Interviewer: The target is a DUF4258 domain-containing protein from Methanomicrobia, possibly a single domain of it: MKLLKNIKKSISGSRYNITLHARKEMSPKEDDISEKELIGAILNGKIIEDYADDKPFPSCLIFGMTEEGRPIHAVCAYSKEDDATIIITTYEPDAIRWNDYRRRI

The starting design is a 77-residue minibinder: NREEQKETVKYVIKKSKEYLNGDSSLEDVGRVLYRAIYVYEPVIGVTQDELDEARKSPKFKEFLRNLIKRLEEWLKQ

This is the structural model for those sequences.
Amino acid sequence: MKLLKNIKKSISGSRYNITLHARKEMSPKEDDISEKELIGAILNGKIIEDYADDKPFPSCLIFGMTEEGRPIHAVCAYSKEDDATIIITTYEPDAIRWNDYRRRI
Amino acid sequence: NREEQKETVKYVIKKSKEYLNGDSSLEDVGRVLYRAIYVYEPVIGVTQDELDEARKSPKFKEFLRNLIKRLEEWLKQ
Repeated sequence: MKLLKNIKKSISGSRYNITLHARKEMSPKEDDISEKELIGAILNGKIIEDYADDKPFPSCLIFGMTEEGRPIHAVCAYSKEDDATIIITTYEPDAIRWNDYRRRI
Repeated sequence: NREEQKETVKYVIKKSKEYLNGDSSLEDVGRVLYRAIYVYEPVIGVTQDELDEARKSPKFKEFLRNLIKRLEEWLKQ
């Protein structure tokens, strides 16, 4: 519960970093996700998988929708020390692999 | 800090071994590795580009075995 609040707060405050890996996934060659789409989906999103034991920072899988109705998954870690979010991975979930974009098949 | 680095290295080893044993997915080990590299690249000794190439390769399991060996040696220091 606090993890999601901290992620959204740091995102709203522009305290976040997108990894090189995630930026490659966002490219037009991959899922073609704009930064605006990603941020909006996270800010309106919910945690669907919790990775509380991840090191060095806890992380989670967030599901959210863009304004256009596009489903977005983002793996986000939160650094308490930096009060900042690291967006490790993002993609548009495939309906073949996910029920309602929330539960793995 | 050094203690957080050790905890991260131990976690990378643990998750890499889980993948090698068939007990976890490529997504799980990828999540752990990309995070660890982003935070502690000099310690992990692998770039994100190198990981990108390795996980598409049929030799990815050998890549993980070599990484585990090096990180276990790092822990002895």

Where do they meet?

Designer: The binder's first and second helices lie against a target loop running from Asp53 to Phe57. The second also covers strand residues, including the target's Tyr51, Val75, Ala77, Ile86 and Ile88. The third meets a target helix carrying Leu20, His21 and Lys24. All structures and binding changes here are computed predictions, not measurements.

Interviewer: What does R31H do in the binder's second helix?

Designer: It is predicted to bind much more weakly. Arg31 rests against the target's Tyr51 and Val75 and forms a salt bridge with Asp54. Histidine keeps the packing but offers Asp54 only a hydrogen bond, suggesting that arginine's charge and reach matter.

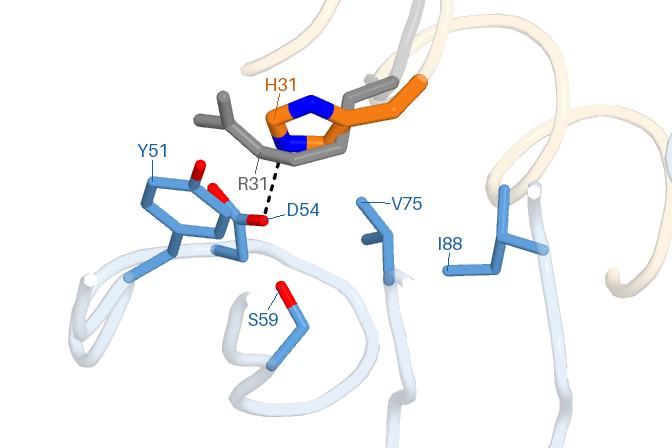
R31H beside the target's Tyr51, Asp54 and Val75, with the old side chain gray, the new one orange and target residues blue. Here and below, any dashes link polar atoms that lie close in one sampled model; the text follows the consensus of the predictions, so the two can differ.

Interviewer: And D52P, in the third helix?

Designer: A large predicted loss. Asp52 hydrogen-bonds to the target's His21 and pairs with Lys24. Proline can do neither and may distort the helix, though the model cannot place this design reliably.

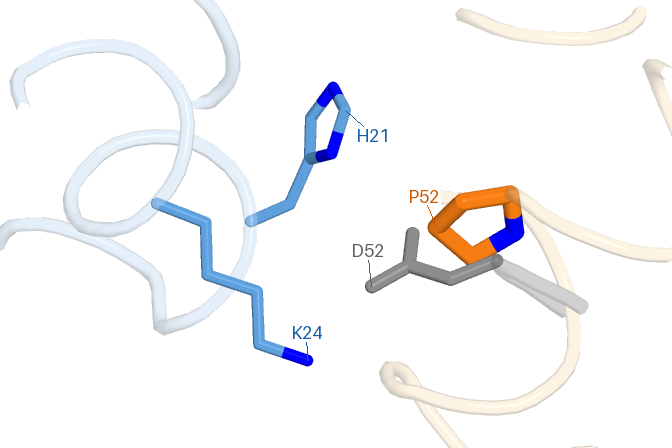
D52P with the target's His21 and Lys24.

Interviewer: How about Y11H in the first helix?

Designer: Predicted binding is essentially unchanged. Tyr11 lies along the target's Asp53, Asp54 and Lys55, hydrogen-bonding to Asp54. Histidine gives up that bond and the Asp53 contact, so a smaller ring against the loop seems sufficient. The starting design remains the current lead.

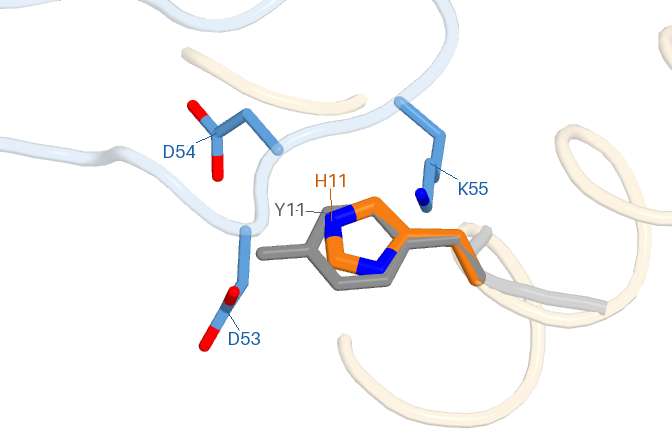
Y11H with the target's Asp53, Asp54 and Lys55.

Interviewer: What happens with R31M?

Designer: Predicted binding is far weaker. Methionine is long and flexible but has no charge for the target's Asp54. That is a plausible cause, although the modelled arrangement is uncertain.

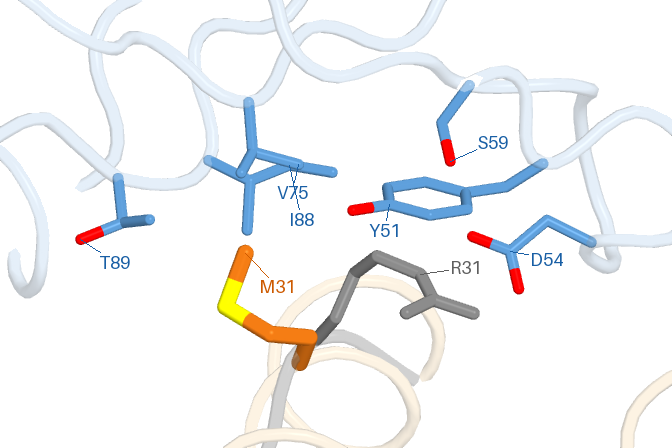
R31M near the target's Tyr51, Asp54 and Val75.

Interviewer: And T8I, in the first helix?

Designer: That design is predicted to bind more weakly. Thr8 only grazes the target's Lys55 and Pro56. Isoleucine settles against Pro56, but the binder's Tyr40 loses that proline and Tyr11 loses Asp53. The added bulk may displace its neighbours.

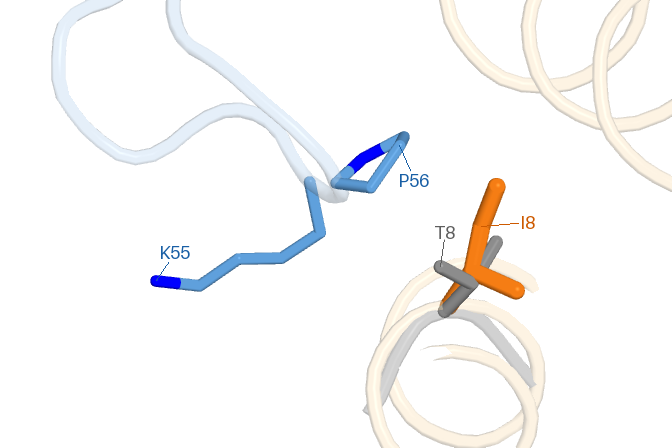
T8I with the target's Lys55 and Pro56.

Interviewer: What about R31K, which keeps the charge?

Designer: It brings a large predicted loss, with no dependable structure to inspect. Positive charge alone appears insufficient. Lysine is shorter and lacks arginine's flat guanidinium group, which may be needed to reach the target's Asp54 while packing against Tyr51 and Val75.

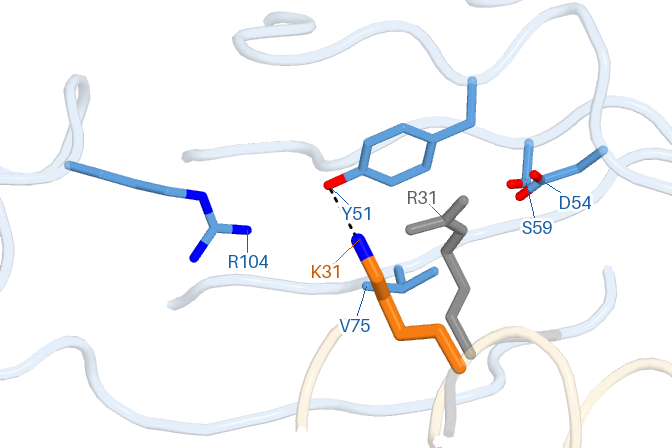
R31K near the target's Tyr51, Asp54 and Val75.

Interviewer: How does Y11R fare?

Designer: It is predicted to bind far more weakly, and its position on the target is unclear. Arginine might seem suited to the target's Asp53 and Asp54, but Lys55 is there too. Since histidine is tolerated, this spot may prefer a largely neutral ring to a flexible, positive chain.

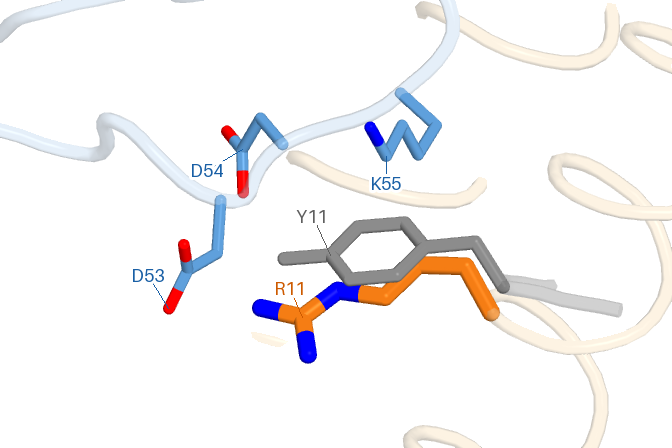
Y11R near the target's Asp53, Asp54 and Lys55.

Interviewer: And R31I?

Designer: Predicted binding is much weaker, and the model finds no convincing fit. Short, branched isoleucine cannot pair with the target's Asp54, and hydrophobicity apparently does not compensate.

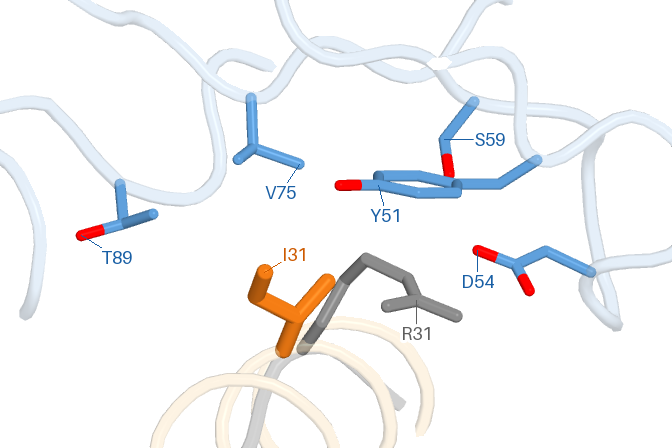
R31I near the target's Tyr51, Asp54 and Val75.

Interviewer: What does S16L do in the first helix?

Designer: It gives a predicted gain and becomes the current lead. Neither serine nor leucine touches the target consistently, so contacts do not explain it. Leucine favors helices more than serine does and might steady the binder's fold.

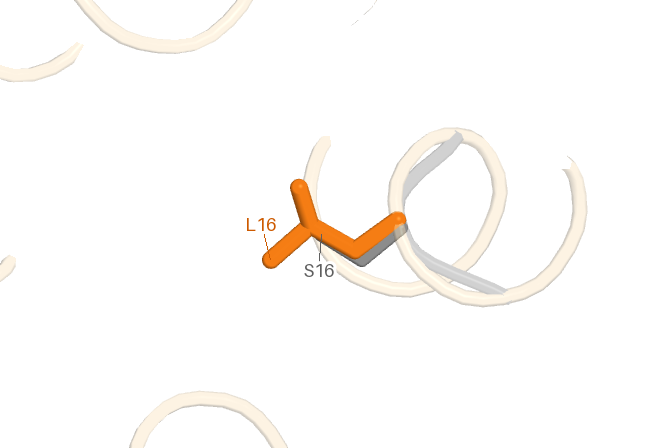
S16L, with no target residue close enough to be drawn.

Interviewer: What does R31H do with Leu16 in place?

Designer: The predicted loss is again large, and this time the placement is unreliable. Leu16 does not appear to make up for removing the arginine that pairs with the target's Asp54.

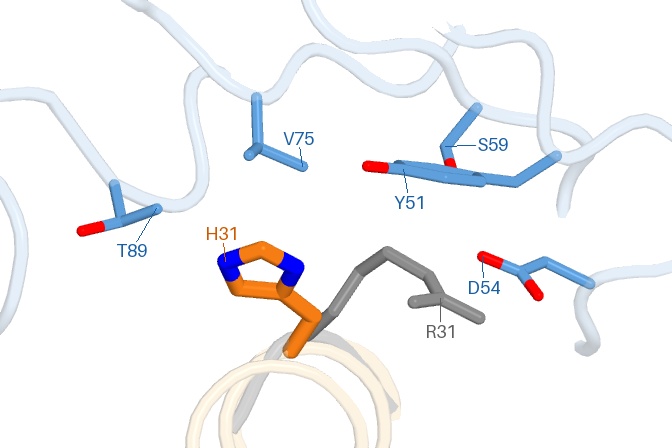
R31H near the target's Tyr51, Asp54 and Val75.

Interviewer: And D52N?

Designer: It is predicted to bind more weakly than the current lead. Asparagine has nearly aspartate's shape and keeps the hydrogen bond to the target's His21, but loses the salt bridge to Lys24. That points to the negative charge as useful in itself.

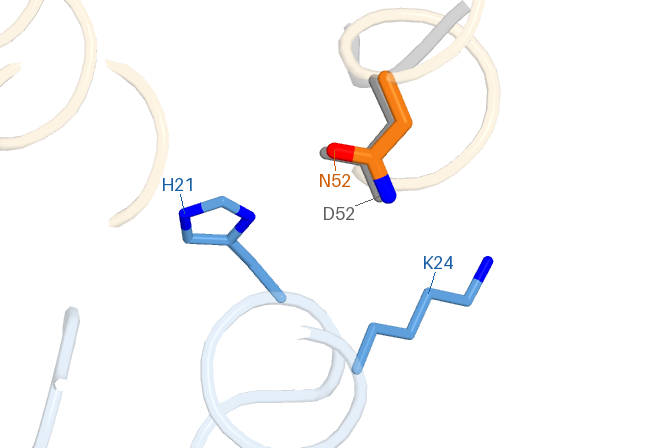
D52N with the target's His21 and Lys24.

Interviewer: What about Q48E, also in the third helix?

Designer: This design is predicted to bind more tightly and takes over as the current lead. Like glutamine, glutamate packs against the target's Leu20 and hydrogen-bonds to the backbone of Leu20 and His21. These residues begin a helix, where exposed backbone NH groups tend to welcome a negative charge, which may explain the result. The binder's Thr8 also gains packing against Pro56, and Arg35 a hydrogen bond to that proline's backbone.

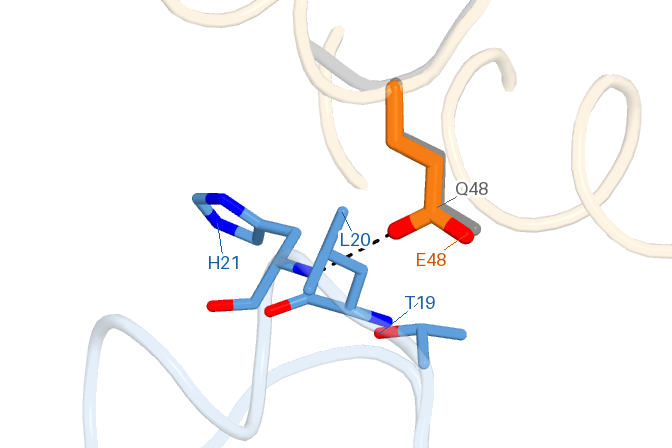
Q48E with the target's Thr19, Leu20 and His21.

Interviewer: How does R35L fare in the second helix?

Designer: Predicted binding is stronger, so Leu35 joins Leu16 and Glu48 in the current lead. Arg35 makes a salt bridge with the target's Asp54 and hydrogen bonds to Ser59 and the backbone of Pro56 and Phe57. Leucine gives these up, keeps the packing against Pro56, Ala77 and Ile88, and adds Ile86. The binder's Thr8 meanwhile shifts from Pro56 to Lys55. This pocket is largely hydrophobic, so arginine's polar bonds may not repay the cost of burying its charge.

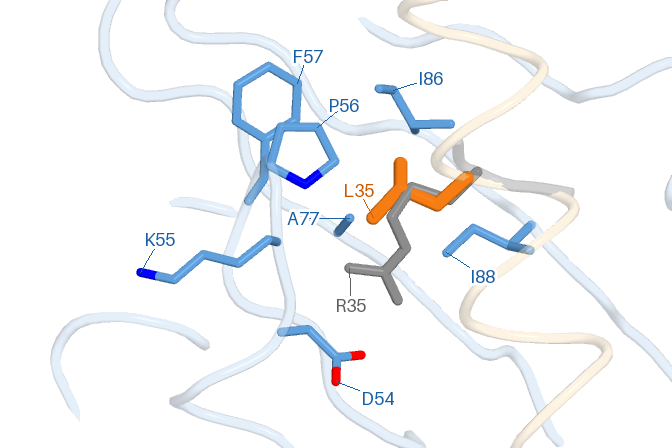
R35L with the target's Asp54, Pro56, Ala77, Ile86 and Ile88.

Interviewer: And E27M, in the same helix?

Designer: There is no clear predicted change, so Glu27 stays. In the current lead it forms a salt bridge with the target's Arg97, having paired with Arg104 in the starting design. Methionine packs against the target's Tyr91 instead, apparently an even trade.

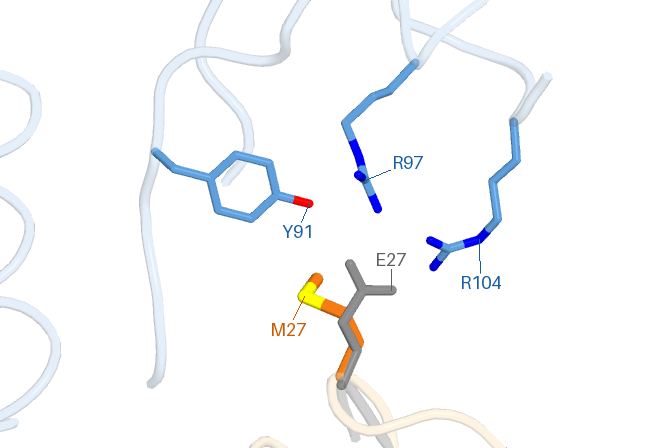
E27M with the target's Tyr91, Arg97 and Arg104.

Interviewer: What does V32Y do?

Designer: Predicted binding holds about level, and valine is kept. Val32, in the second helix, only brushes the target's Asp54. Tyrosine finds no lasting partner, and the binder's Thr8 loses its contact with Lys55, seemingly at little cost.

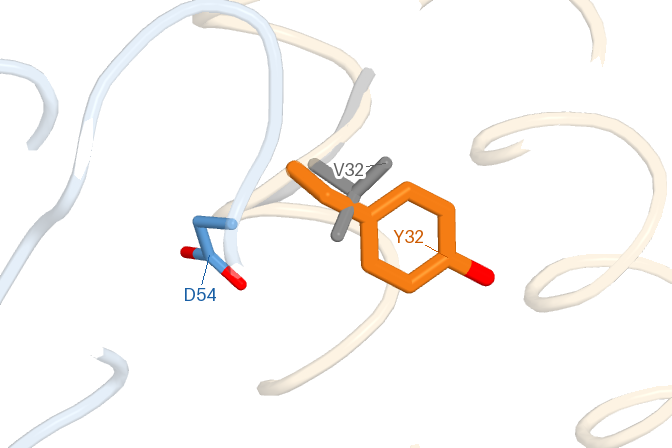
V32Y with the target's Asp54.

Interviewer: And E7R, in the first helix?

Designer: It is predicted to bind about as well as the current lead and is not carried forward. Glu7 rests against the target's Lys55, while arginine hardly reaches it. Even reversing the charge matters little, suggesting a peripheral contact.

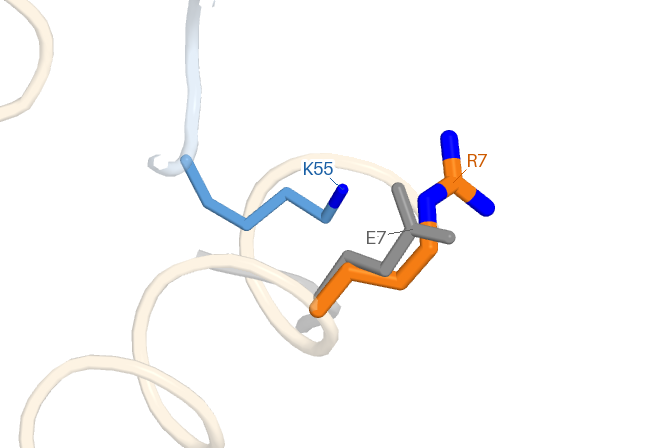
E7R with the target's Lys55.

Interviewer: Which design comes out best overall?

Designer: The one carrying S16L, Q48E and R35L. It has a confidently modelled interface and is predicted to bind much more tightly than the starting design: NREEQKETVKYVIKKLKEYLNGDSSLEDVGRVLYLAIYVYEPVIGVTEDELDEARKSPKFKEFLRNLIKRLEEWLKQ

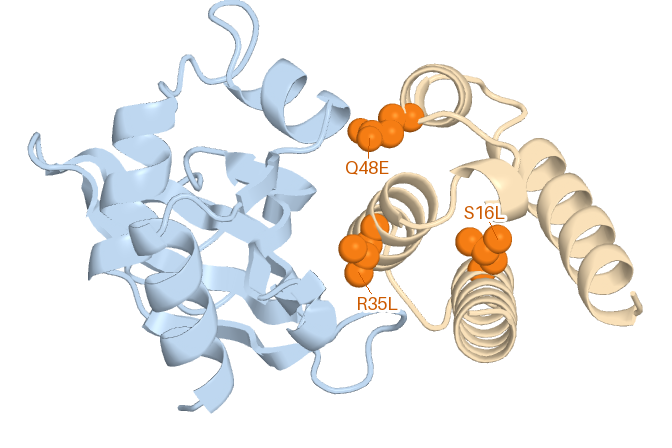
The final complex, with the target pale blue, the binder pale orange and the side chains changed by S16L, R35L and Q48E as orange spheres.

Interviewer: So what does this target want from a binder?

Designer: The predictions favor arginine at binder position 31, reaching the target's Asp54 across Tyr51 and Val75, and hydrophobic leucine at 35, among Pro56, Ala77, Ile86 and Ile88. They favor negative charges facing the target's helix, with Glu48 at the backbone of Leu20 and His21, and Asp52 beside Lys24. Position 11 suits a ring, either tyrosine or histidine, and leucine at 16 seems to help indirectly.

The binder's Tyr34, Tyr38, Val39, Tyr40 and Asp49 also line the modelled interface, but no substitution tests them. Positions 7, 27 and 32 tolerate the changes tried. The predictions argue against replacing Arg31, even with lysine, and against arginine at 11, isoleucine at 8, or losing the charge at 52, especially to proline.